# Fitting an antibody to a Providencia helix-turn-helix regulator

How can an antibody cover oily side chains while satisfying the charges and exposed backbone right beside them? That is the problem posed by this site on a helix-turn-helix transcriptional regulator from Providencia, where helices and loops bring hydrophobic, acidic and basic groups close together.

Target sequence: MHIAKKKNIYALLGNHLRKARVSKGLSGNELGSIIHLSQQQVSRYELGINKLSLDKLIEIVIFLDIDINEITKIIAKQVEYEKMS

Starting antibody Fv: VH: DVQLQESGPSLVKPSQTLSLTCSVTGDSRRVRLWSWIRKFPGNRLEYMGYVYNPDSKSYNPSLKSRISITRDTSKNQYYLDLNSVTTEDTATYYCANLFNGYWGQGTLVTVSA VL: DIVLTQSPATLSVTPGNSVSLSCRASQSIEDVLHWYQQKSHESPRLLIKAASELDSGIPSRFSGSGSGTDFTLSINSVETEDFGMYFCQQSEDDHRTFGGGTKLEIK

Computed backbone of the complex, before any changes:
Amino acid sequence: MHIAKKKNIYALLGNHLRKARVSKGLSGNELGSIIHLSQQQVSRYELGINKLSLDKLIEIVIFLDIDINEITKIIAKQVEYEKMS
Amino acid sequence: DVQLQESGPSLVKPSQTLSLTCSVTGDSRRVRLWSWIRKFPGNRLEYMGYVYNPDSKSYNPSLKSRISITRDTSKNQYYLDLNSVTTEDTATYYCANLFNGYWGQGTLVTVSA
Amino acid sequence: DIVLTQSPATLSVTPGNSVSLSCRASQSIEDVLHWYQQKSHESPRLLIKAASELDSGIPSRFSGSGSGTDFTLSINSVETEDFGMYFCQQSEDDHRTFGGGTKLEIK
């Protein structure tokens, strides 16, 4: 994350989720079908335009088998950044 | 680890249905996406489709009218049915887990009169 | 369909030298491009995912780069076990497609 440009935790999380989805070989439409979202909703979450609920984050983390420590690191870095600003 | 093994006939006559089974063994609790891919003579790979747990499916548009991918959760098996085959369907058929990159050994199916 | 064009079709190399393999997409697929290796008598093996991410257990002499329409697989200091077929594959669309492959063979 580039410190000077990142103010939106949902964009950081969304980008991480997108990278995980792509690395697992899934299209946005396929992920949406599985977690009961439209392709457009998936895209909006991945861009951080829509705020991802904690319940939906957990669902995606479980389905994509994401290491929760990766999510924790993103949150922790944002917390530290905001403490210093 | 997950192991995938394809099984079924090695010879099918034109106009018949090609039916293959993918048997999954090992730590299948984390294996969720099952796909079929085939390799034609001349090394061309073609994605055929997948099935998810639970039963969400997606098929190659060029095969959509004659393909069916199904599963039997009680047997931990996944099935490919390809209807109305021609000699152009001669290929090595693989089942694969795209999620984790596991592939079966492949089974050669020849379509010949 | 999104067409993936791989070049060259065949690449002859002496072990120890480095090579680059090309994959070009008919439309932008961002970074949604994966690379597979298939050695003689073996099943395909995933090497690179999302254009540049090395799959677990793949030697670091393999690397991937590119985005949009132009992608490259690089192998630094080719080993004898690296000879075989290499395929690119996109998953930007639900309908996944493969490139025609590049055969890496001993010079």

Nothing here is measured: structures and binding outcomes alike are computed predictions. The prefixes H: and L: mark the antibody's heavy and light chains, and residues without a prefix belong to the target. Numbering is sequential along each chain. Each design is built on, and compared with, the current lead, which at first is the starting antibody.

## Design 1

H:L33 in CDR-H1 rests against target L26, and H:Y50 in CDR-H2 against E30. What follows from H:L33->F with H:Y50->D?

Result: The score is essentially unchanged, and neither mutation is kept. H:F33 touches both L26 and E30, but H:D50 puts a negative charge near E30, and H:Y52 trades F63 for E30. Added packing and charge repulsion may cancel.

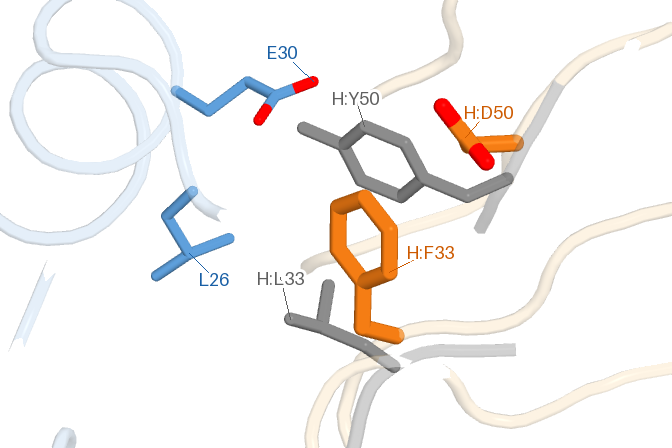
H:L33->F and H:Y50->D near L26 and E30, with old side chains gray, new ones orange and target residues blue. Each close-up shows one of several predicted models, with close polar atoms joined by dashes; the description keeps to bonds found in a majority of the models.

## Design 2

H:Y52 in CDR-H2 contacts I34 and F63, while H:F99 in CDR-H3 sits among K24, L26, F63 and L64. How does H:Y52->L fare with H:F99->S?

Result: The predicted effect is neutral, so the current lead stays. H:L52 retains only I34. H:S99 leaves the hydrophobic residues but still touches K24 and hydrogen-bonds to its backbone, while H:Y50 gains a hydrogen bond to E30. New polar contacts may offset lost packing.

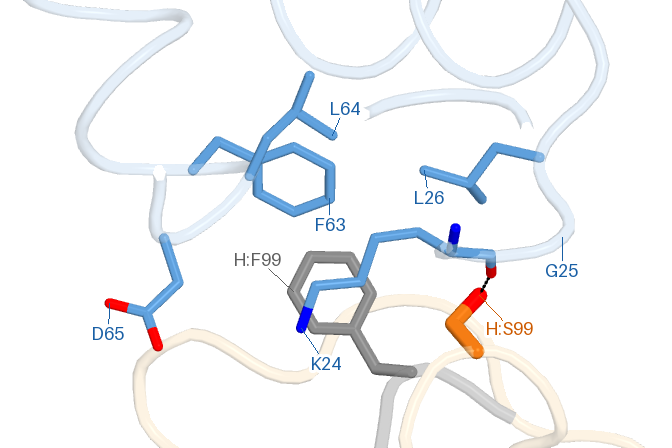
H:F99->S with target K24, G25, L26, F63, L64 and D65.

## Design 3

What does H:F99->W do alone, enlarging the ring that meets K24, L26, F63 and L64?

Result: This design is inferior by the score. Tryptophan reaches the same residues, so the contacts do not explain the loss. Its larger ring may fit less comfortably.

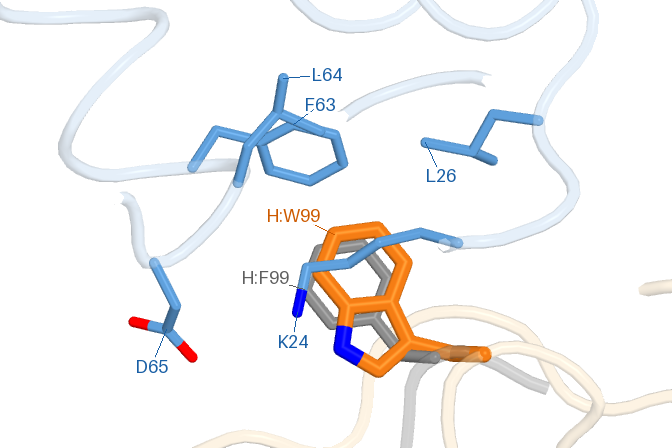
H:F99->W among target K24, L26, F63, L64 and D65.

## Design 4

L:R96 in CDR-L3 forms a salt bridge with E30 and a hydrogen bond to the G25 backbone. What if L:R96->I accompanies H:F99->W in the patch around L26?

Result: The pair is computed to be strongly unfavorable, and no reliable binding pose emerges. Isoleucine can make neither of arginine's polar contacts, which probably explains why the loss exceeds that of tryptophan alone.

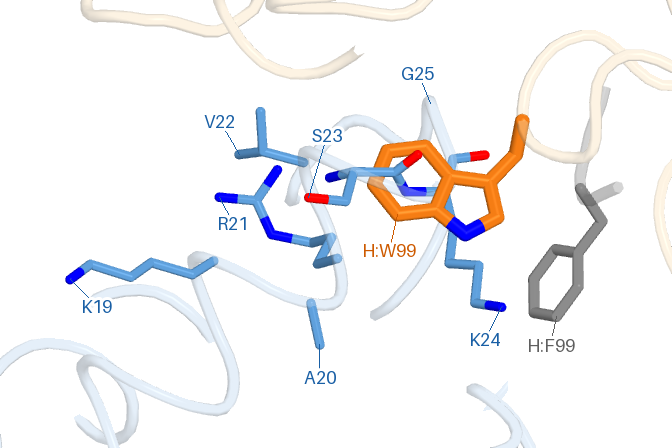
H:F99->W, overlaid on the earlier design's pose, with target K19 through G25.

## Design 5

H:Y52 lies against I34 and F63. What is the effect of H:Y52->L by itself?

Result: The predicted effect is positive, and this becomes the current lead. H:L52 contacts E30 and I34, and H:Y50 gains a hydrogen bond to E30, although H:L33 loses L26. Leucine may let CDR-H2 settle better against this helix. By comparison, the serine in design 2 appears to have cancelled this gain.

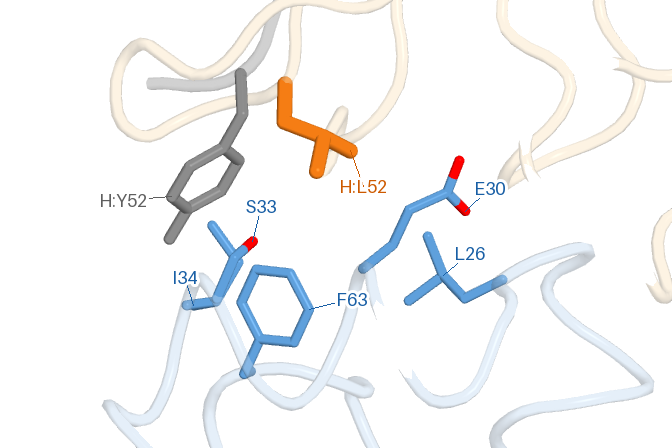
H:Y52->L with target L26, E30, S33, I34 and F63.

## Design 6

H:Y50 hydrogen-bonds to E30, and H:F99 touches K24, L26 and L64. L:D31 in CDR-L1 pairs with R18, and framework residue L:K49 meets S23. How do H:Y50->S, H:F99->Y, L:D31->F and L:K49->R combine?

Result: They score level with the current lead and are set aside. H:Y99 adds hydrogen bonds to D65 and the backbone of F63 and L64, and L:R49 bonds to the S23 backbone. However, H:S50 loses E30, and L:F31 exchanges a salt bridge for packing against R18, K19 and V22. Gains and losses plausibly balance.

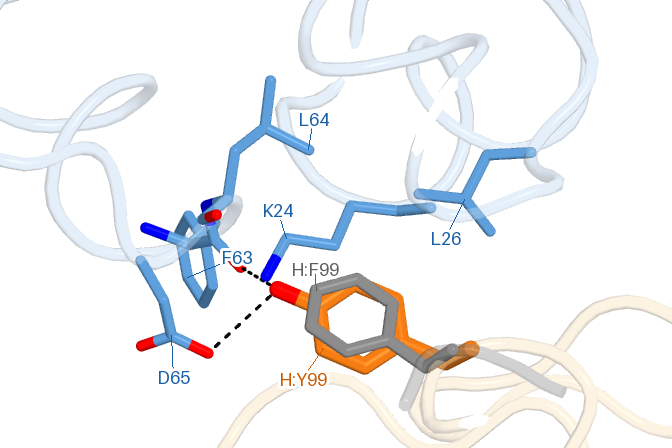
H:F99->Y beside target K24, L26, F63, L64 and D65.

## Design 7

H:R32 in CDR-H1 leans on F63, and L:E53 in CDR-L2 hydrogen-bonds to S23. What comes of H:R32->K with L:E53->H?

Result: The design is far inferior by the score. Neither new side chain holds a steady contact, though H:V31 now reaches F63. Lysine keeps the charge but lacks arginine's flat end group, which may suit an aromatic neighbor. Either mutation could be responsible.

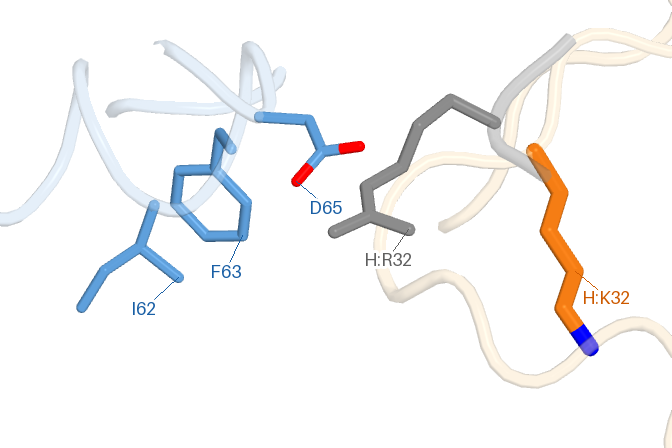
H:R32->K near target I62, F63 and D65.

## Design 8

H:R32 touches F63, and H:F99 meets K24, L26 and L64. In CDR-H2, H:P54 contacts I34 and H:S56 grazes S33. What happens with H:R32->Q, H:P54->Q, H:S56->R and H:F99->S?

Result: Little change is predicted, and the current lead stands. H:Q32 moves to I34, H:Q54 loses contact and H:R56 reaches N29. H:S99 again bonds to the K24 backbone, perhaps partly compensating for the missing ring.

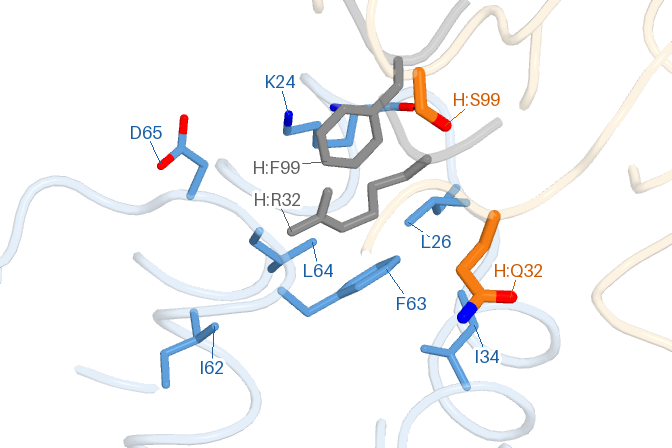
H:F99->S and H:R32->Q with target K24, L26, I34 and I62 through D65.

## Design 9

The H:F99 ring lies against K24, L26 and L64. How does H:F99->A compare?

Result: The predicted effect is strongly negative. Alanine still touches K24 and L26 but misses L64. It offers neither a ring's bulk nor serine's hydrogen bond, so the lost packing probably goes uncompensated.

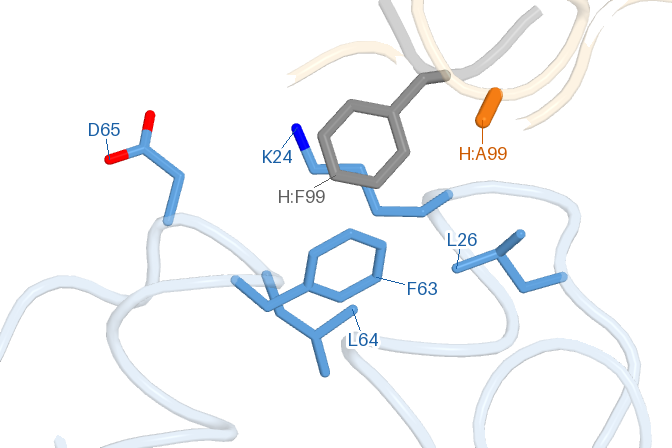
H:F99->A among target K24, L26, F63, L64 and D65.

## Design 10

H:R30 in CDR-H1 only brushes D65, while H:P54 rests on I34. What do H:R30->Y and H:P54->Q bring?

Result: The score hardly moves, and neither is kept. H:Y30 has no stable partner, and H:Q54 just reaches H36 of the target. Both positions seem peripheral.

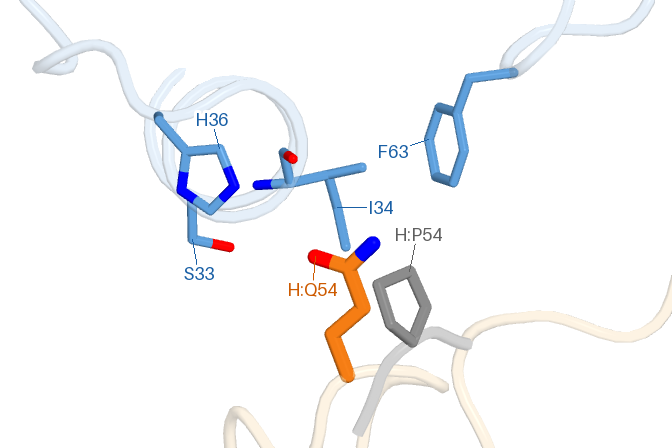
H:P54->Q near target S33, I34, H36 and F63.

## Design 11

L:R96 engages both E30 and the G25 backbone. What is the effect of L:R96->K?

Result: The mutation is computed to be neutral and is not adopted here. Lysine keeps the salt bridge and drops the backbone hydrogen bond, suggesting that charge pairing is the more important role.

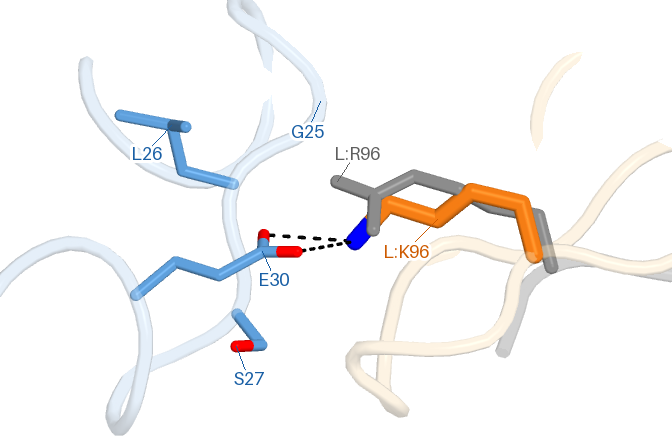
L:R96->K with target G25, L26, S27 and E30.

## Design 12

L:V32 in CDR-L1 sits against target V22. How does L:V32->F fare?

Result: It is far inferior by the score, and the antibody cannot be placed with confidence. There are no contacts to interpret, but the ring may be too large for the space beside the V22 helix.

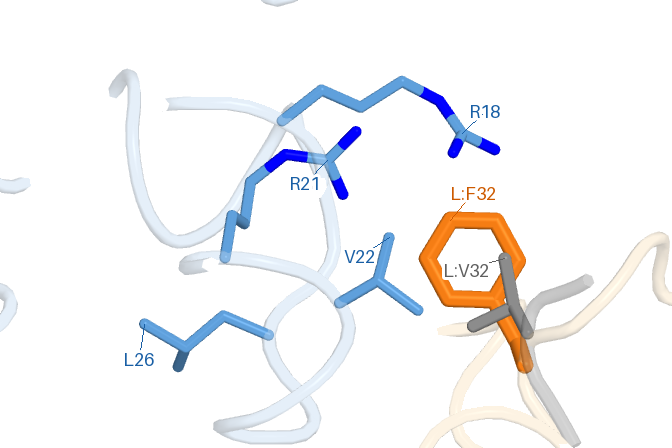
L:V32->F with target R18, R21, V22 and L26.

## Design 13

H:V31 in CDR-H1 and H:G101 in CDR-H3 lack steady target contacts, H:S56 grazes S33, and L:R96 holds E30 and G25. What follows from H:V31->N, H:S56->N, H:G101->N and L:R96->K?

Result: The design is superior by the score, and all four mutations enter the current lead. H:N31 takes over the F63 contact from H:R32, H:N56 skims S33 and I34, and H:N101 has no steady partner. L:K96 keeps the salt bridge, while H:Y50 loses its hydrogen bond to E30. Since lysine alone is neutral, the asparagines probably contribute, but none can be singled out.

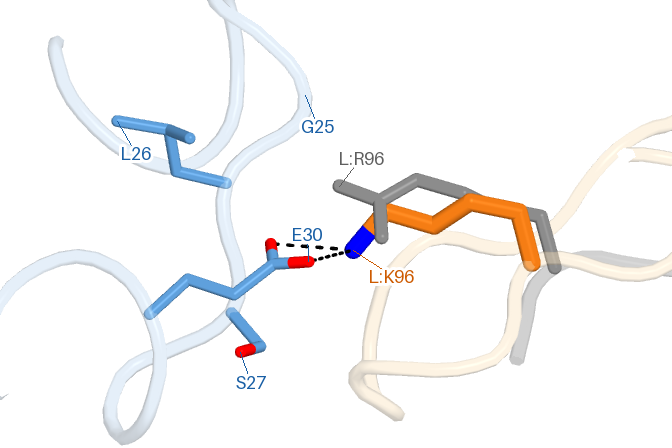
L:R96->K beside target G25, L26, S27 and E30.

## Design 14

H:L33 contacts L26, and H:F99 meets K24, L26, F63 and L64. L:H34 in CDR-L1 touches V22, and L:K96 pairs with E30. How do H:L33->V, H:F99->D, L:H34->W and L:K96->I act together?

Result: The set is computed to be highly unfavorable, with no dependable pose. A carboxylate in a hydrophobic patch, crowding near V22 and removal of the salt bridge are all plausible causes that cannot be separated here.

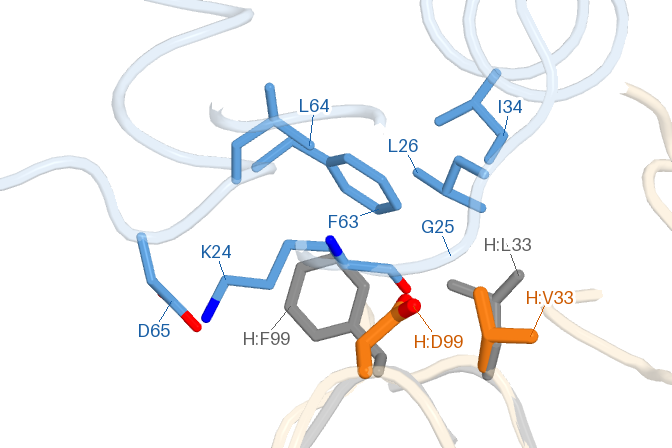
H:F99->D and H:L33->V, overlaid on the earlier design's pose, with target K24 through L26, I34 and F63 through D65.

## Design 15

H:Y50 touches E30, L:D31 pairs with R18, and L:V32 meets V22. L:D94 in CDR-L3 hydrogen-bonds to S27 and N29, close to the like charge of E30. What comes of H:Y50->N, L:D31->S, L:V32->Q and L:D94->E?

Result: The prediction is about even, so the current lead remains. L:E94 keeps the hydrogen bonds without the close charge opposition, and L:Q32 bonds to R21 while still touching V22. These gains may be offset by H:N50 losing E30 and L:S31 losing R18.

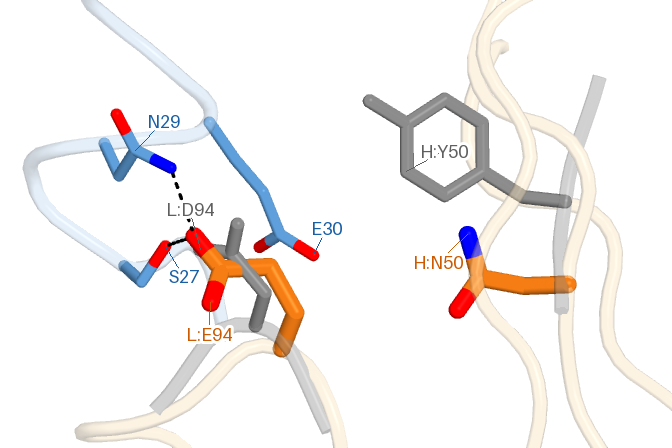
L:D94->E and H:Y50->N near target S27, N29 and E30.

## Design 16

H:R30 now has no steady target contact, and L:V32 rests on V22. What happens with H:R30->A and L:V32->A?

Result: The pair is computed to be favorable and is carried into the current lead. H:A30 remains without a partner, and L:A32 only brushes V22, so no new contact explains the gain. Alanine may ease a tight fit near V22, but either mutation could account for it.

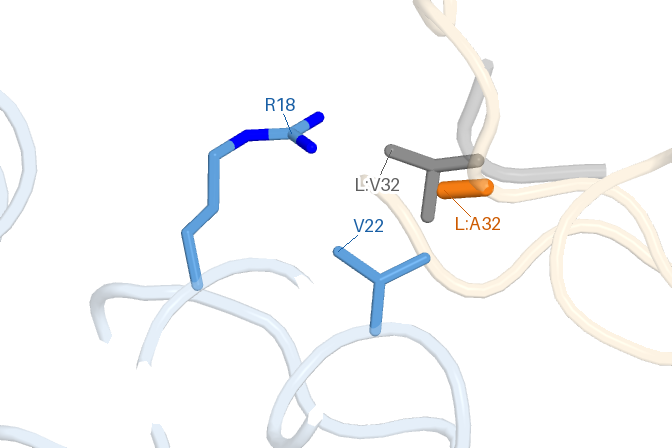
L:V32->A beside target R18 and V22.

## Design 17

H:N56 skims S33 and I34, while L:S91 in CDR-L3 lies against G25. What do H:N56->G and L:S91->R do?

Result: The predicted effect is negative. H:G56 loses contact and L:D94 no longer packs against N29, yet L:R91 bonds to the G25 backbone and H:Y50 to E30. The contacts give no clear explanation. Burying a large charged group or loosening CDR-H2 may cost more than the bonds return.

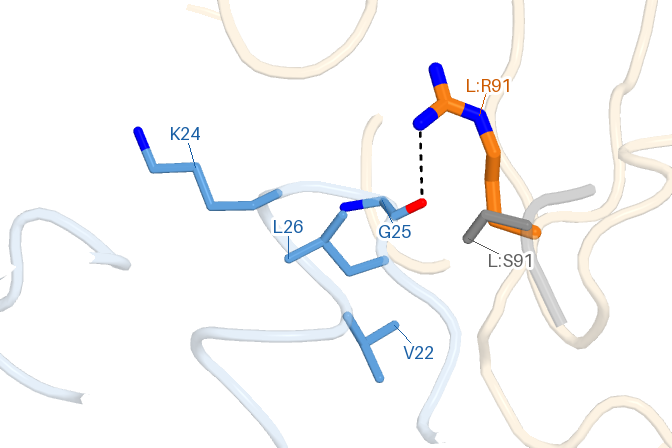
L:S91->R with target V22, K24, G25 and L26.

## Design 18

H:N56 lightly touches S33 and I34, H:L98 in CDR-H3 grazes K24, and L:K49 brushes S23. L:K96 pairs with E30. How do H:N56->G, H:L98->F, L:K49->R and L:K96->Y fare?

Result: By the score, this design is far inferior. H:G56 loses contact, H:F98 still grazes K24, and L:R49 rests on S23. L:Y96 hydrogen-bonds to E30 and the G25 backbone but forms no salt bridge, and L:D94 loses its bond to S27. The missing positive charge is a likely cause, though it is not isolated.

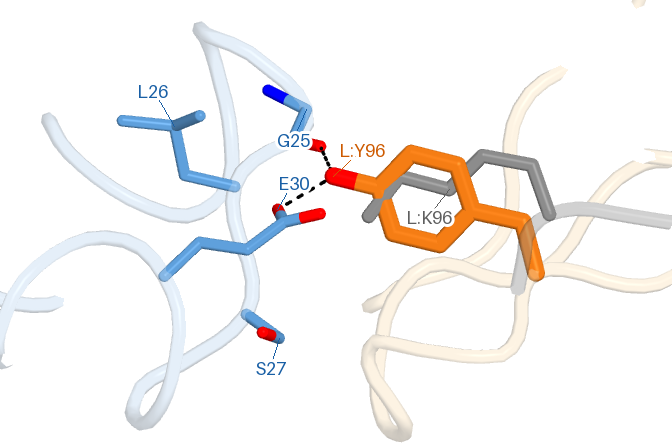
L:K96->Y with target G25, L26, S27 and E30.

## The final design and what the target wants

Design 16 is the best overall and is far superior to the start by the score. It carries H:R30->A, H:V31->N, H:Y52->L, H:S56->N, H:G101->N, L:V32->A and L:R96->K, and its interface is predicted with confidence.

Final sequence: VH: DVQLQESGPSLVKPSQTLSLTCSVTGDSRANRLWSWIRKFPGNRLEYMGYVLNPDNKSYNPSLKSRISITRDTSKNQYYLDLNSVTTEDTATYYCANLFNNYWGQGTLVTVSA VL: DIVLTQSPATLSVTPGNSVSLSCRASQSIEDALHWYQQKSHESPRLLIKAASELDSGIPSRFSGSGSGTDFTLSINSVETEDFGMYFCQQSEDDHKTFGGGTKLEIK

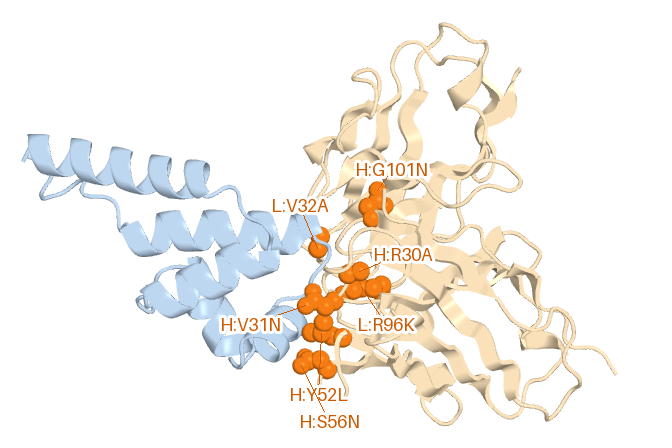
The whole final complex, with the target pale blue, the binder pale orange and side chains that differ from the start as orange spheres.

The predictions favor phenylalanine at H:99, against K24, L26, F63 and L64. Tyrosine and serine, which add hydrogen bonds, are tolerated alongside other mutations, whereas tryptophan and especially alanine are disfavored. At H:52, leucine is preferred to tyrosine beside I34. The predictions also favor lysine or arginine at L:96, facing E30. Every design without that charge scores far lower, although each has other mutations too.

Around this core, the final model has H:R32 against F63 and paired with D65, H:L33 on L26 and I34, and H:Y50 on E30. Acidic light-chain residues supply polar contacts: L:E30 and L:D31 with R18, L:E53 with S23, and L:D94 with S27 and N29. Their individual contributions remain untested.

Near V22 and G25, the best-scoring design uses small side chains, alanine at L:32 and serine at L:91, though flexible glutamine is tolerated at L:32 in combination. The predictions argue against phenylalanine at L:32 and, less directly, against arginine at L:91, an acid at H:99, or giving up the H:R32 and L:E53 contacts together.